The target is a deazaflavin-dependent nitroreductase family protein from Nocardia.

Target sequence: MAQDPVRLRRRINKLNGLVKLLQKLGISFSEMHILTVPGRRTGELRTVPLSVLPIAGERYVFQAYGKSAWVANVRAASTVTLSRGRRSSVVRMVELPVAERRTLLRDHVAHGPARLDEWFVKTGLVAEATPAALAEAAERIAVFRIEPA

Starting minibinder sequence: SKEIIEAIVAEILEKLPEDQKEIMREHAEAVYAGDKMEAEQLAQRLMDNPEASDVLEEVAESLQ

Structure prediction before any mutation:
């Protein structure tokens, strides 16, 4: 059941068409990481572009806005597929406890080069782009570390 | 080129649920302004919504 090649091949074909659409819309798909994860309710594979943030030799993914469907889907999955360009791998996305999220948000996301702090303010997850406000939002912002499966 | 992009965006907007149309408009503005981070995050938001993702896939299929 977990290795249905027909479902995976069908999703790959749809992904190729979606890549071409995103490129026409100005999104460079070859530079973005793409998460593929089964939908929690339907079991159908979903494909979502994600920003991967390297911090101190580890790779992290942050919830970008409230009511993120991919977060719920990742929480229900044991492994996911993470792709960049033509490379893909099966990985675990390990959800961090709140204390560890708080440290990352305060120390690495605040004033970080990815401007994710500004995006969190825009989406309403954080009141302002300061280390203290990012730390206070730790319970609301799911954070996952990418680990080998 | 610009005319093709505008037609694609218009088709997406016509088919999107109302709450997703605003996200698509913001995405188009971010692309025009050259704001890569905002455009990428708005694309994530669109593709993370099952209804909007289905519209994007439908439009992508029509471009074959």
């Amino acid at each position: 059941m977990a290795q249905d090649p027909v479902r995976l091949r069908r999703r790959i074909n749809k992904l190729n068409g979606l890549v071409k659409l995103l490129q026409k819309l100005g999104i460079s798909f070859s530079e973005m990481h793409i998460l593929t994860v089964p939908g929690r309710r339907t079991g159908e594979l979903r494909t979502v572009p994600l920003s991967v943030l390297p911090i101190a030799g580890e790779r992290y993914v942050f919830q970008a806005y409230g009511k993120s469907a991919w977060v719920a889907n990742v929480r229900a999955a044991s492994t996911v597929t993470l792709s960049r360009g033509r490379r893909s791998s099966v990985v675990r996305m390990v959800e961090l406890p709140v204390a560890e999220r708080r440290t990352l948000l305060r120390d690495h996301v605040a004033h970080g080069p990815a401007r994710l702090d500004e995006w969190f303010v825009k989406t309403g997850l954080v009141a302002e782009a300061t280390p203290a406000a990012l730390a206070e939002a730790a319970e609301r912002i799911a954070v996952f570390r990418i680990e080998p499966a | 080129s610009k005319e093709i992009i505008e037609a694609i965006v218009a088709e997406i907007l016509e088919k999107l649920p109302e709450d997703q149309k605003e996200i698509m408009r913001e995405h188009a503005e971010a692309v025009y302004a050259g704001d890569k981070m905002e455009a990428e995050q708005l694309a994530q938001r669109l593709m993370d919504n099952p209804e909007a993702s289905d519209v994007l896939e439908e439009v992508a299929e029509s471009l074959q």

Every structure and effect described here comes from computational prediction, not measurement.

Q: The binder's Q41, in helix 3, hydrogen-bonds to target S51 and rests against target W119. What does Q41F do?

A: The mutant is expected to be a much stronger binder and becomes the best design so far. F41 sits among target A64, L116 and W119, and binder M37 gains contact with target A114. This largely nonpolar patch probably suits a hydrophobic side chain better than an amide, even at the cost of a hydrogen bond.

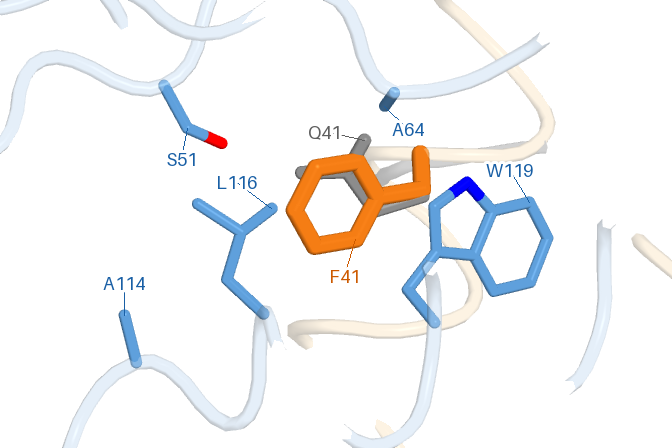
Q41F is shown with the old side chain in gray, the new one in orange, and target residues including S51, A64, L116 and W119 in blue. These views use one predicted model apiece and draw its polar contacts as dashes; the text counts only contacts that most of the models share.

Q: Binder M47, in helix 3, touches target P49, while binder E57, in helix 4, touches target L18 and forms a salt bridge with target R11. How do M47V and E57N fare together?

A: The pair is predicted to be highly damaging and is dropped. The mutant cannot be placed reliably on the target. Valine's shorter reach and poorer fit in helices may matter, as may the lost charge, but the two substitutions cannot be separated.

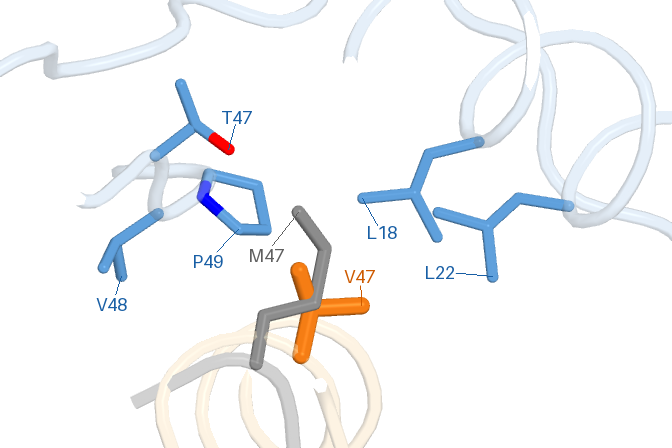
M47V is overlaid on the earlier design's pose, near target L18, L22 and P49.

Q: In helix 3, binder E40 lies against target M32, and binder A43 grazes target I27 and P49. What follows from E40F with A43I?

A: The combination is predicted to be beneficial, and both substitutions are kept. F40 spans target M32, P49, L50 and S51, I43 meets target I27, and binder I12, M24 and H27 gain contacts with target L25. Fuller coverage of nonpolar surface is the likely reason, though neither substitution can be credited alone.

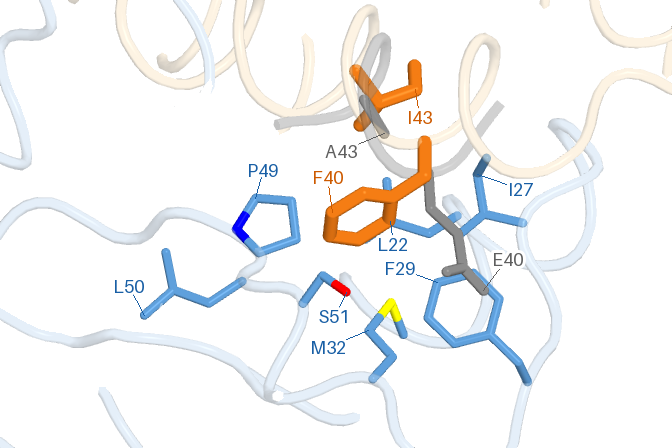
E40F and A43I appear with target I27, M32, P49, L50 and S51.

Q: Binder P50, in helix 4, makes a backbone hydrogen bond to target R46. What is the effect of P50Q?

A: It is predicted to be neutral, so proline stays. Q50 leans on target R46 instead, which suggests that this contact does not demand proline.

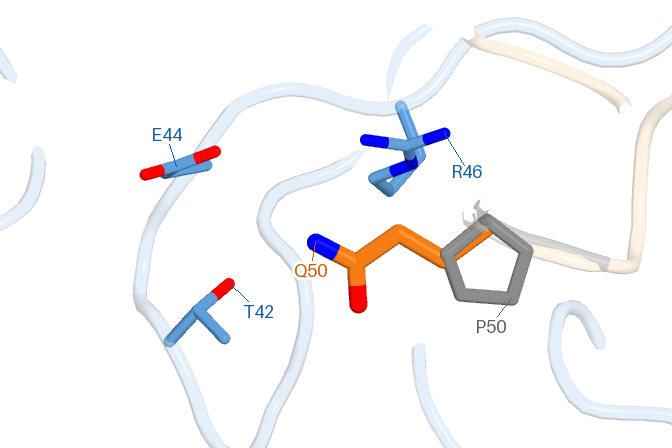
P50Q is drawn beside target T42, E44 and R46.

Q: Binder F40 covers target M32, P49, L50 and S51. How does F40V compare?

A: Valine is predicted to be tolerated, but the best design so far keeps F40. V40 touches target I27 and P49, and binder I43 and Q44 also reach that proline, while three salt bridges elsewhere disappear. An aromatic ring therefore seems unnecessary at position 40.

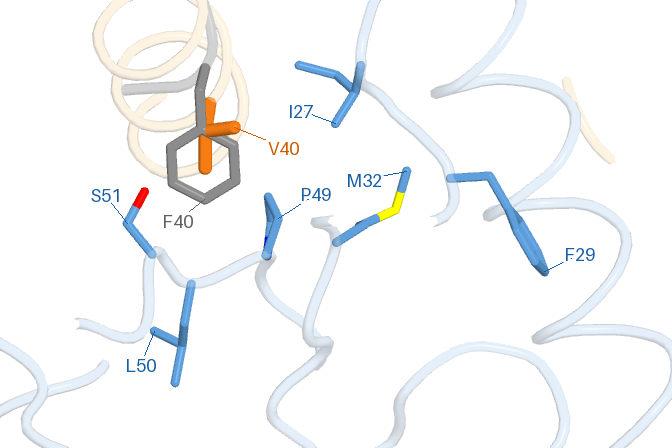
F40V is shown among target I27, M32, P49, L50 and S51.

Q: Binder D48, in helix 3, nestles against target Y65, A69 and W70, hydrogen-bonding to the first and to the backbone of the other two. What happens with D48P?

A: This mutant is expected to be a much weaker binder and is set aside. No dependable bound arrangement emerges. Proline cannot reproduce aspartate's side-chain hydrogen bonds and may also distort the helix.

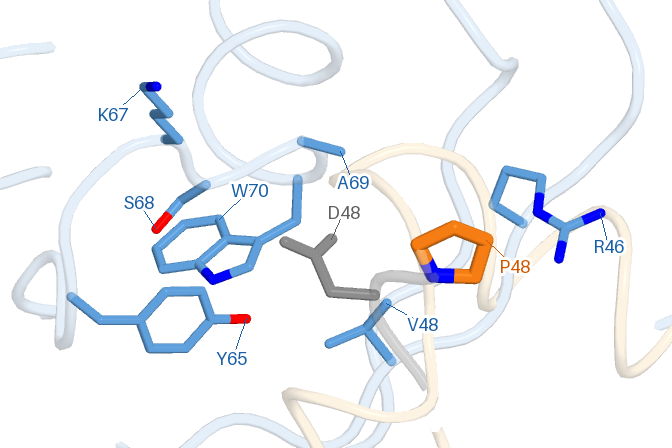
D48P is overlaid on the earlier design's pose, near target Y65, A69 and W70.

Q: Q64, the binder's last residue, just brushes target G17. What does Q64K do?

A: The substitution is predicted to be neutral and is not kept. K64 finds no lasting partner, and binder E61 loses its salt bridge to target K14. The chain end probably contributes little.

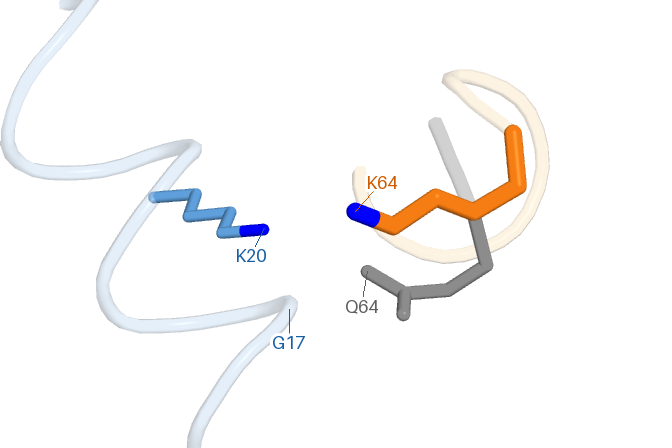
Q64K appears with target G17 and K20.

Q: Binder I5, in helix 1, makes only glancing contact with target K24. How does I5F fare?

A: It is predicted to be advantageous and joins the best design so far. Binder F5 and I8 now both rest on target L25, while binder M24 eases away from it. Binder E57 also moves its salt bridge from target R11 to K14. The larger side chain plausibly helps helix 1 shield the target leucine from water.

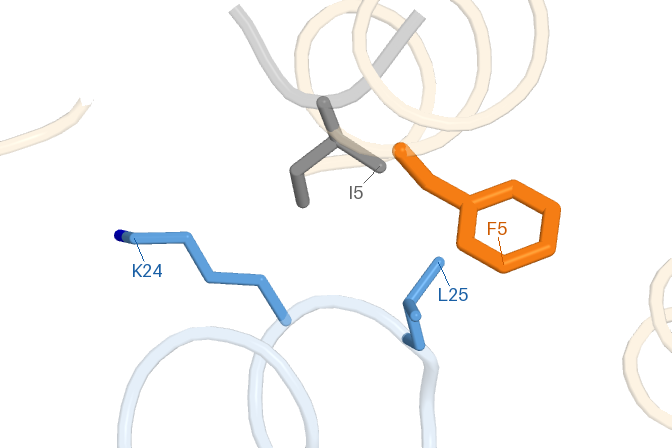
I5F is drawn beside target K24 and L25.

Q: Binder N49, in the loop between helices 3 and 4, skims target R46. What comes of N49Q?

A: The change is predicted to be neutral, and N49 stays. Q49 holds no consistent contact, although binder M47 picks up target V48. This loop side chain seems peripheral to the interface.

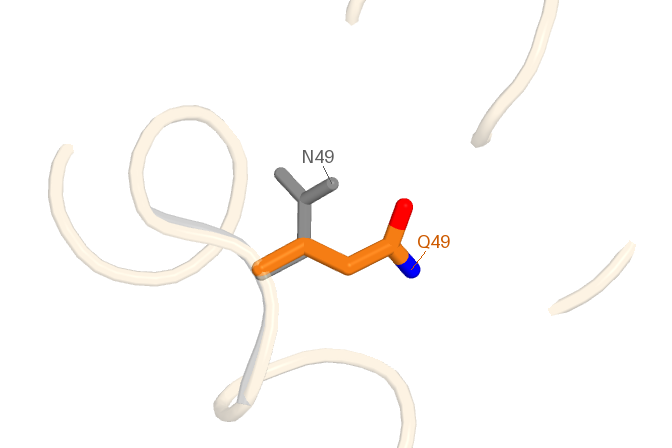
N49Q is shown with no target residue near enough to draw.

Q: Binder R45, in helix 3, lies along target Y65. What is the effect of R45T?

A: Threonine is predicted to be tolerated but is not adopted. T45 still touches target Y65, with some contacts gained and others lost nearby. Arginine's length and charge appear dispensable here.

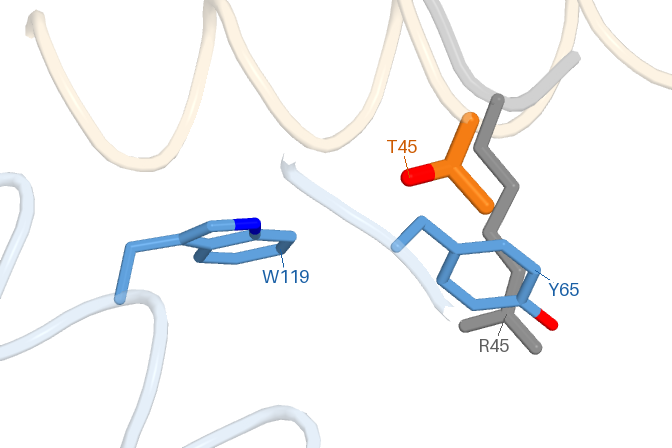
R45T appears with target Y65 and W119.

Q: Binder M24, in helix 2, grazes target L25, and binder D48 hydrogen-bonds to target Y65, A69 and W70. What do M24V and D48K do together?

A: They are predicted to be strongly deleterious, and neither is kept. The modelled complex is too uncertain to show contacts. A long, positive lysine is probably a poor replacement for a short hydrogen-bond acceptor beside the target backbone, though M24V may share the blame.

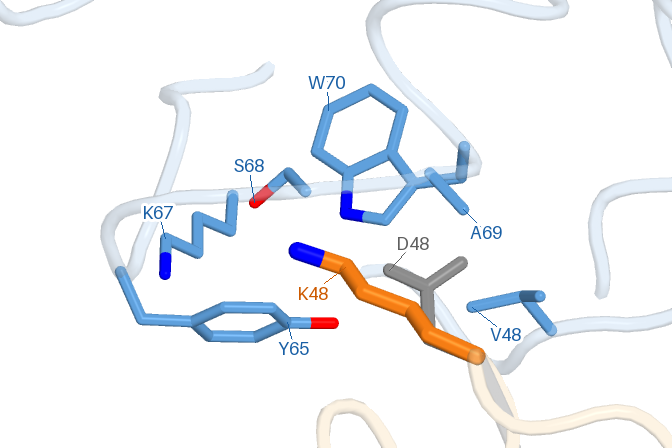
D48K is overlaid on the earlier design's pose, near target Y65, K67, A69 and W70.

Q: Binder E38, in helix 3, touches target W119 and forms a salt bridge with target K122. How does E38F compare?

A: A much weaker binder is expected, so E38 stays. F38 touches both target residues but cannot form the salt bridge. Binder I12 and H27 also lose interactions with target L25, and binder F40 loses one with target I27. Despite new contacts elsewhere, the missing charge pair and an altered fit probably cost more than the ring supplies.

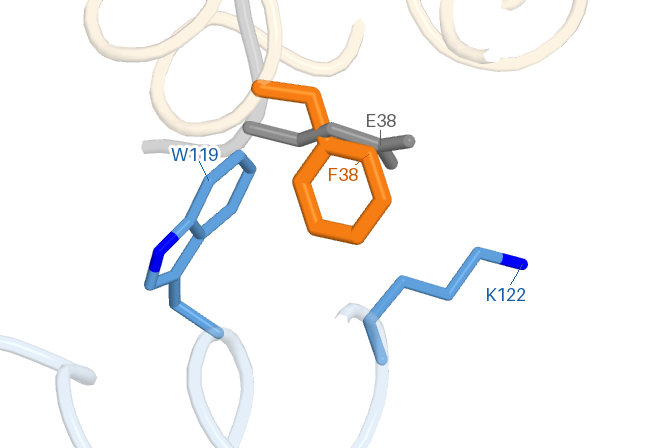
E38F is drawn beside target W119 and K122.

Q: Binder H27, in helix 2, touches target L25 and hydrogen-bonds to its backbone, while binder D48 engages target Y65, A69 and W70. What follows from H27F with D48L?

A: The pair is predicted to be severely damaging and is discarded. No reliable binding geometry is found. Both substitutions remove hydrogen-bonding groups, so either could be responsible, but the result fits the other mutants that replace D48.

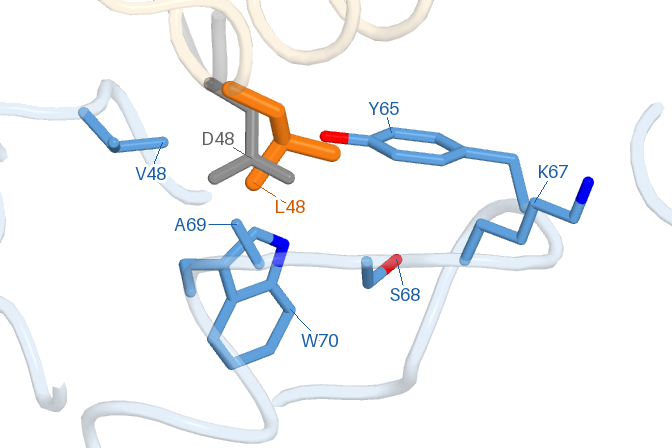
D48L is overlaid on the earlier design's pose, near target Y65, A69 and W70.

Q: Binder D35, in the loop before helix 3, has no persistent target contact in the best design so far. What happens with D35L?

A: It is predicted to be highly deleterious, and D35 is retained. The mutant's placement is uncertain, and direct contacts do not explain the loss. Aspartate might stabilize the turn into helix 3, or attract target R115, with which it pairs in some other designs.

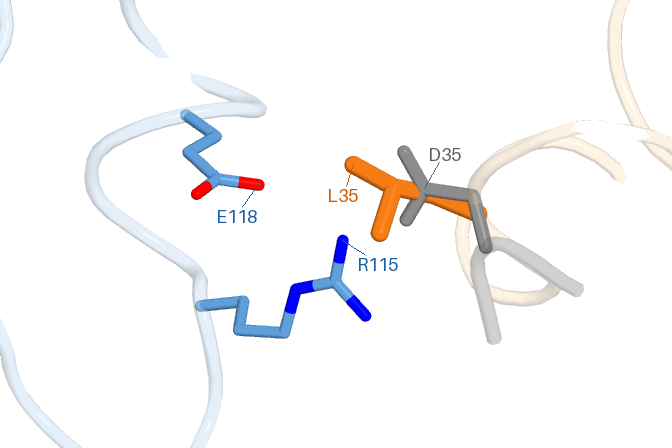
D35L appears with target R115 and E118.

Q: In helix 3, binder L42 has no regular partner on the target, and binder I43 touches target L22 and I27. How do L42V and I43L fare?

A: Together they are predicted to be neutral and are not carried forward. V42 brushes target W119, and L43 keeps both partners of I43. The two similarly sized aliphatic residues probably serve alike at position 43.

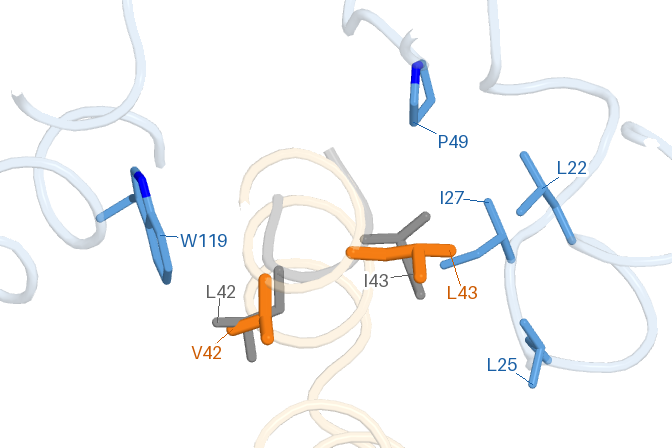
L42V and I43L are shown with target L22, I27 and W119.

Q: Binder F41 sits against target S51, A64, L116 and W119. What does F41I do?

A: Isoleucine is predicted to be tolerated, though F41 stays. I41 retains only target A64 and W119. Since it does about as well as phenylalanine, which far outranks glutamine, hydrophobic character seems to matter more here than aromaticity.

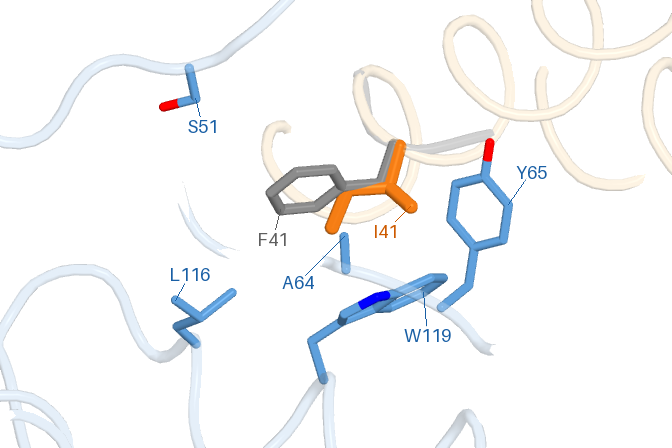
F41I is drawn among target S51, A64, L116 and W119.

Q: Binder E57, in helix 4, rests against target K14 and forms a salt bridge with it. What is the effect of E57F?

A: The mutant is expected to be a stronger binder, and the substitution is kept. F57 contacts target K14, L18 and T47. Covering the leucine and the nonpolar parts of the lysine and threonine probably outweighs the lost salt bridge.

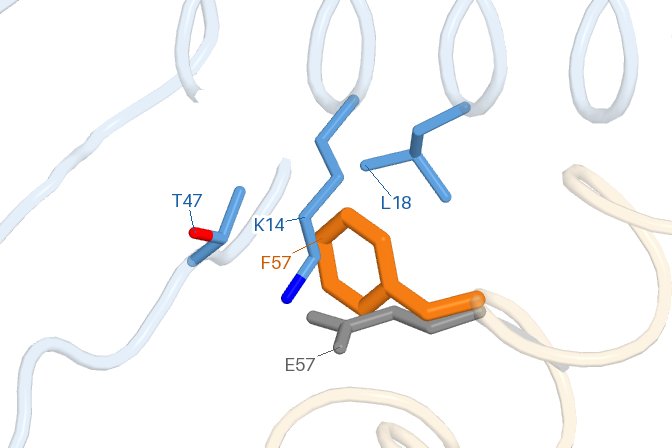
E57F appears with target K14, L18 and T47.

The best design overall carries I5F, E40F, Q41F, A43I and E57F, and is expected to be a much stronger binder than the starting design.

Final sequence: SKEIFEAIVAEILEKLPEDQKEIMREHAEAVYAGDKMEAFFLIQRLMDNPEASDVLFEVAESLQ

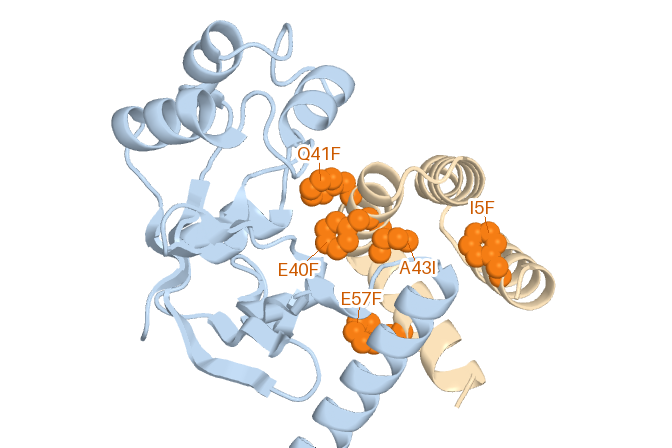
The whole final complex is shown with the target in pale blue, the binder in pale orange and the side chains that differ from the start as orange spheres.

The predictions favor a binder whose helix 3 carries the interface with a mix of hydrophobic and acidic side chains. Binder position 41 does best with a hydrophobe facing target A64 and W119, and phenylalanine or isoleucine serves. Nonpolar residues at binder positions 40 (phenylalanine or valine) and 43 (isoleucine or leucine) are favored as a pair, near target P49 and I27. On the other helices, phenylalanine helps at position 5, against target L25, and at position 57, against target K14, L18 and T47. Binder positions 45, 49, 50 and 64 are indifferent to the substitutions tried.

The predictions do not favor adding hydrophobic residues everywhere. They support keeping binder D48 for its hydrogen bonds to target Y65, A69 and W70, binder E38 opposite target K122, and binder D35 in its loop. Binder H27 and M47 are also safer left alone, although each is changed only alongside another substitution. Above all, they argue against trading the acids at binder positions 35, 38 and 48 for nonpolar side chains.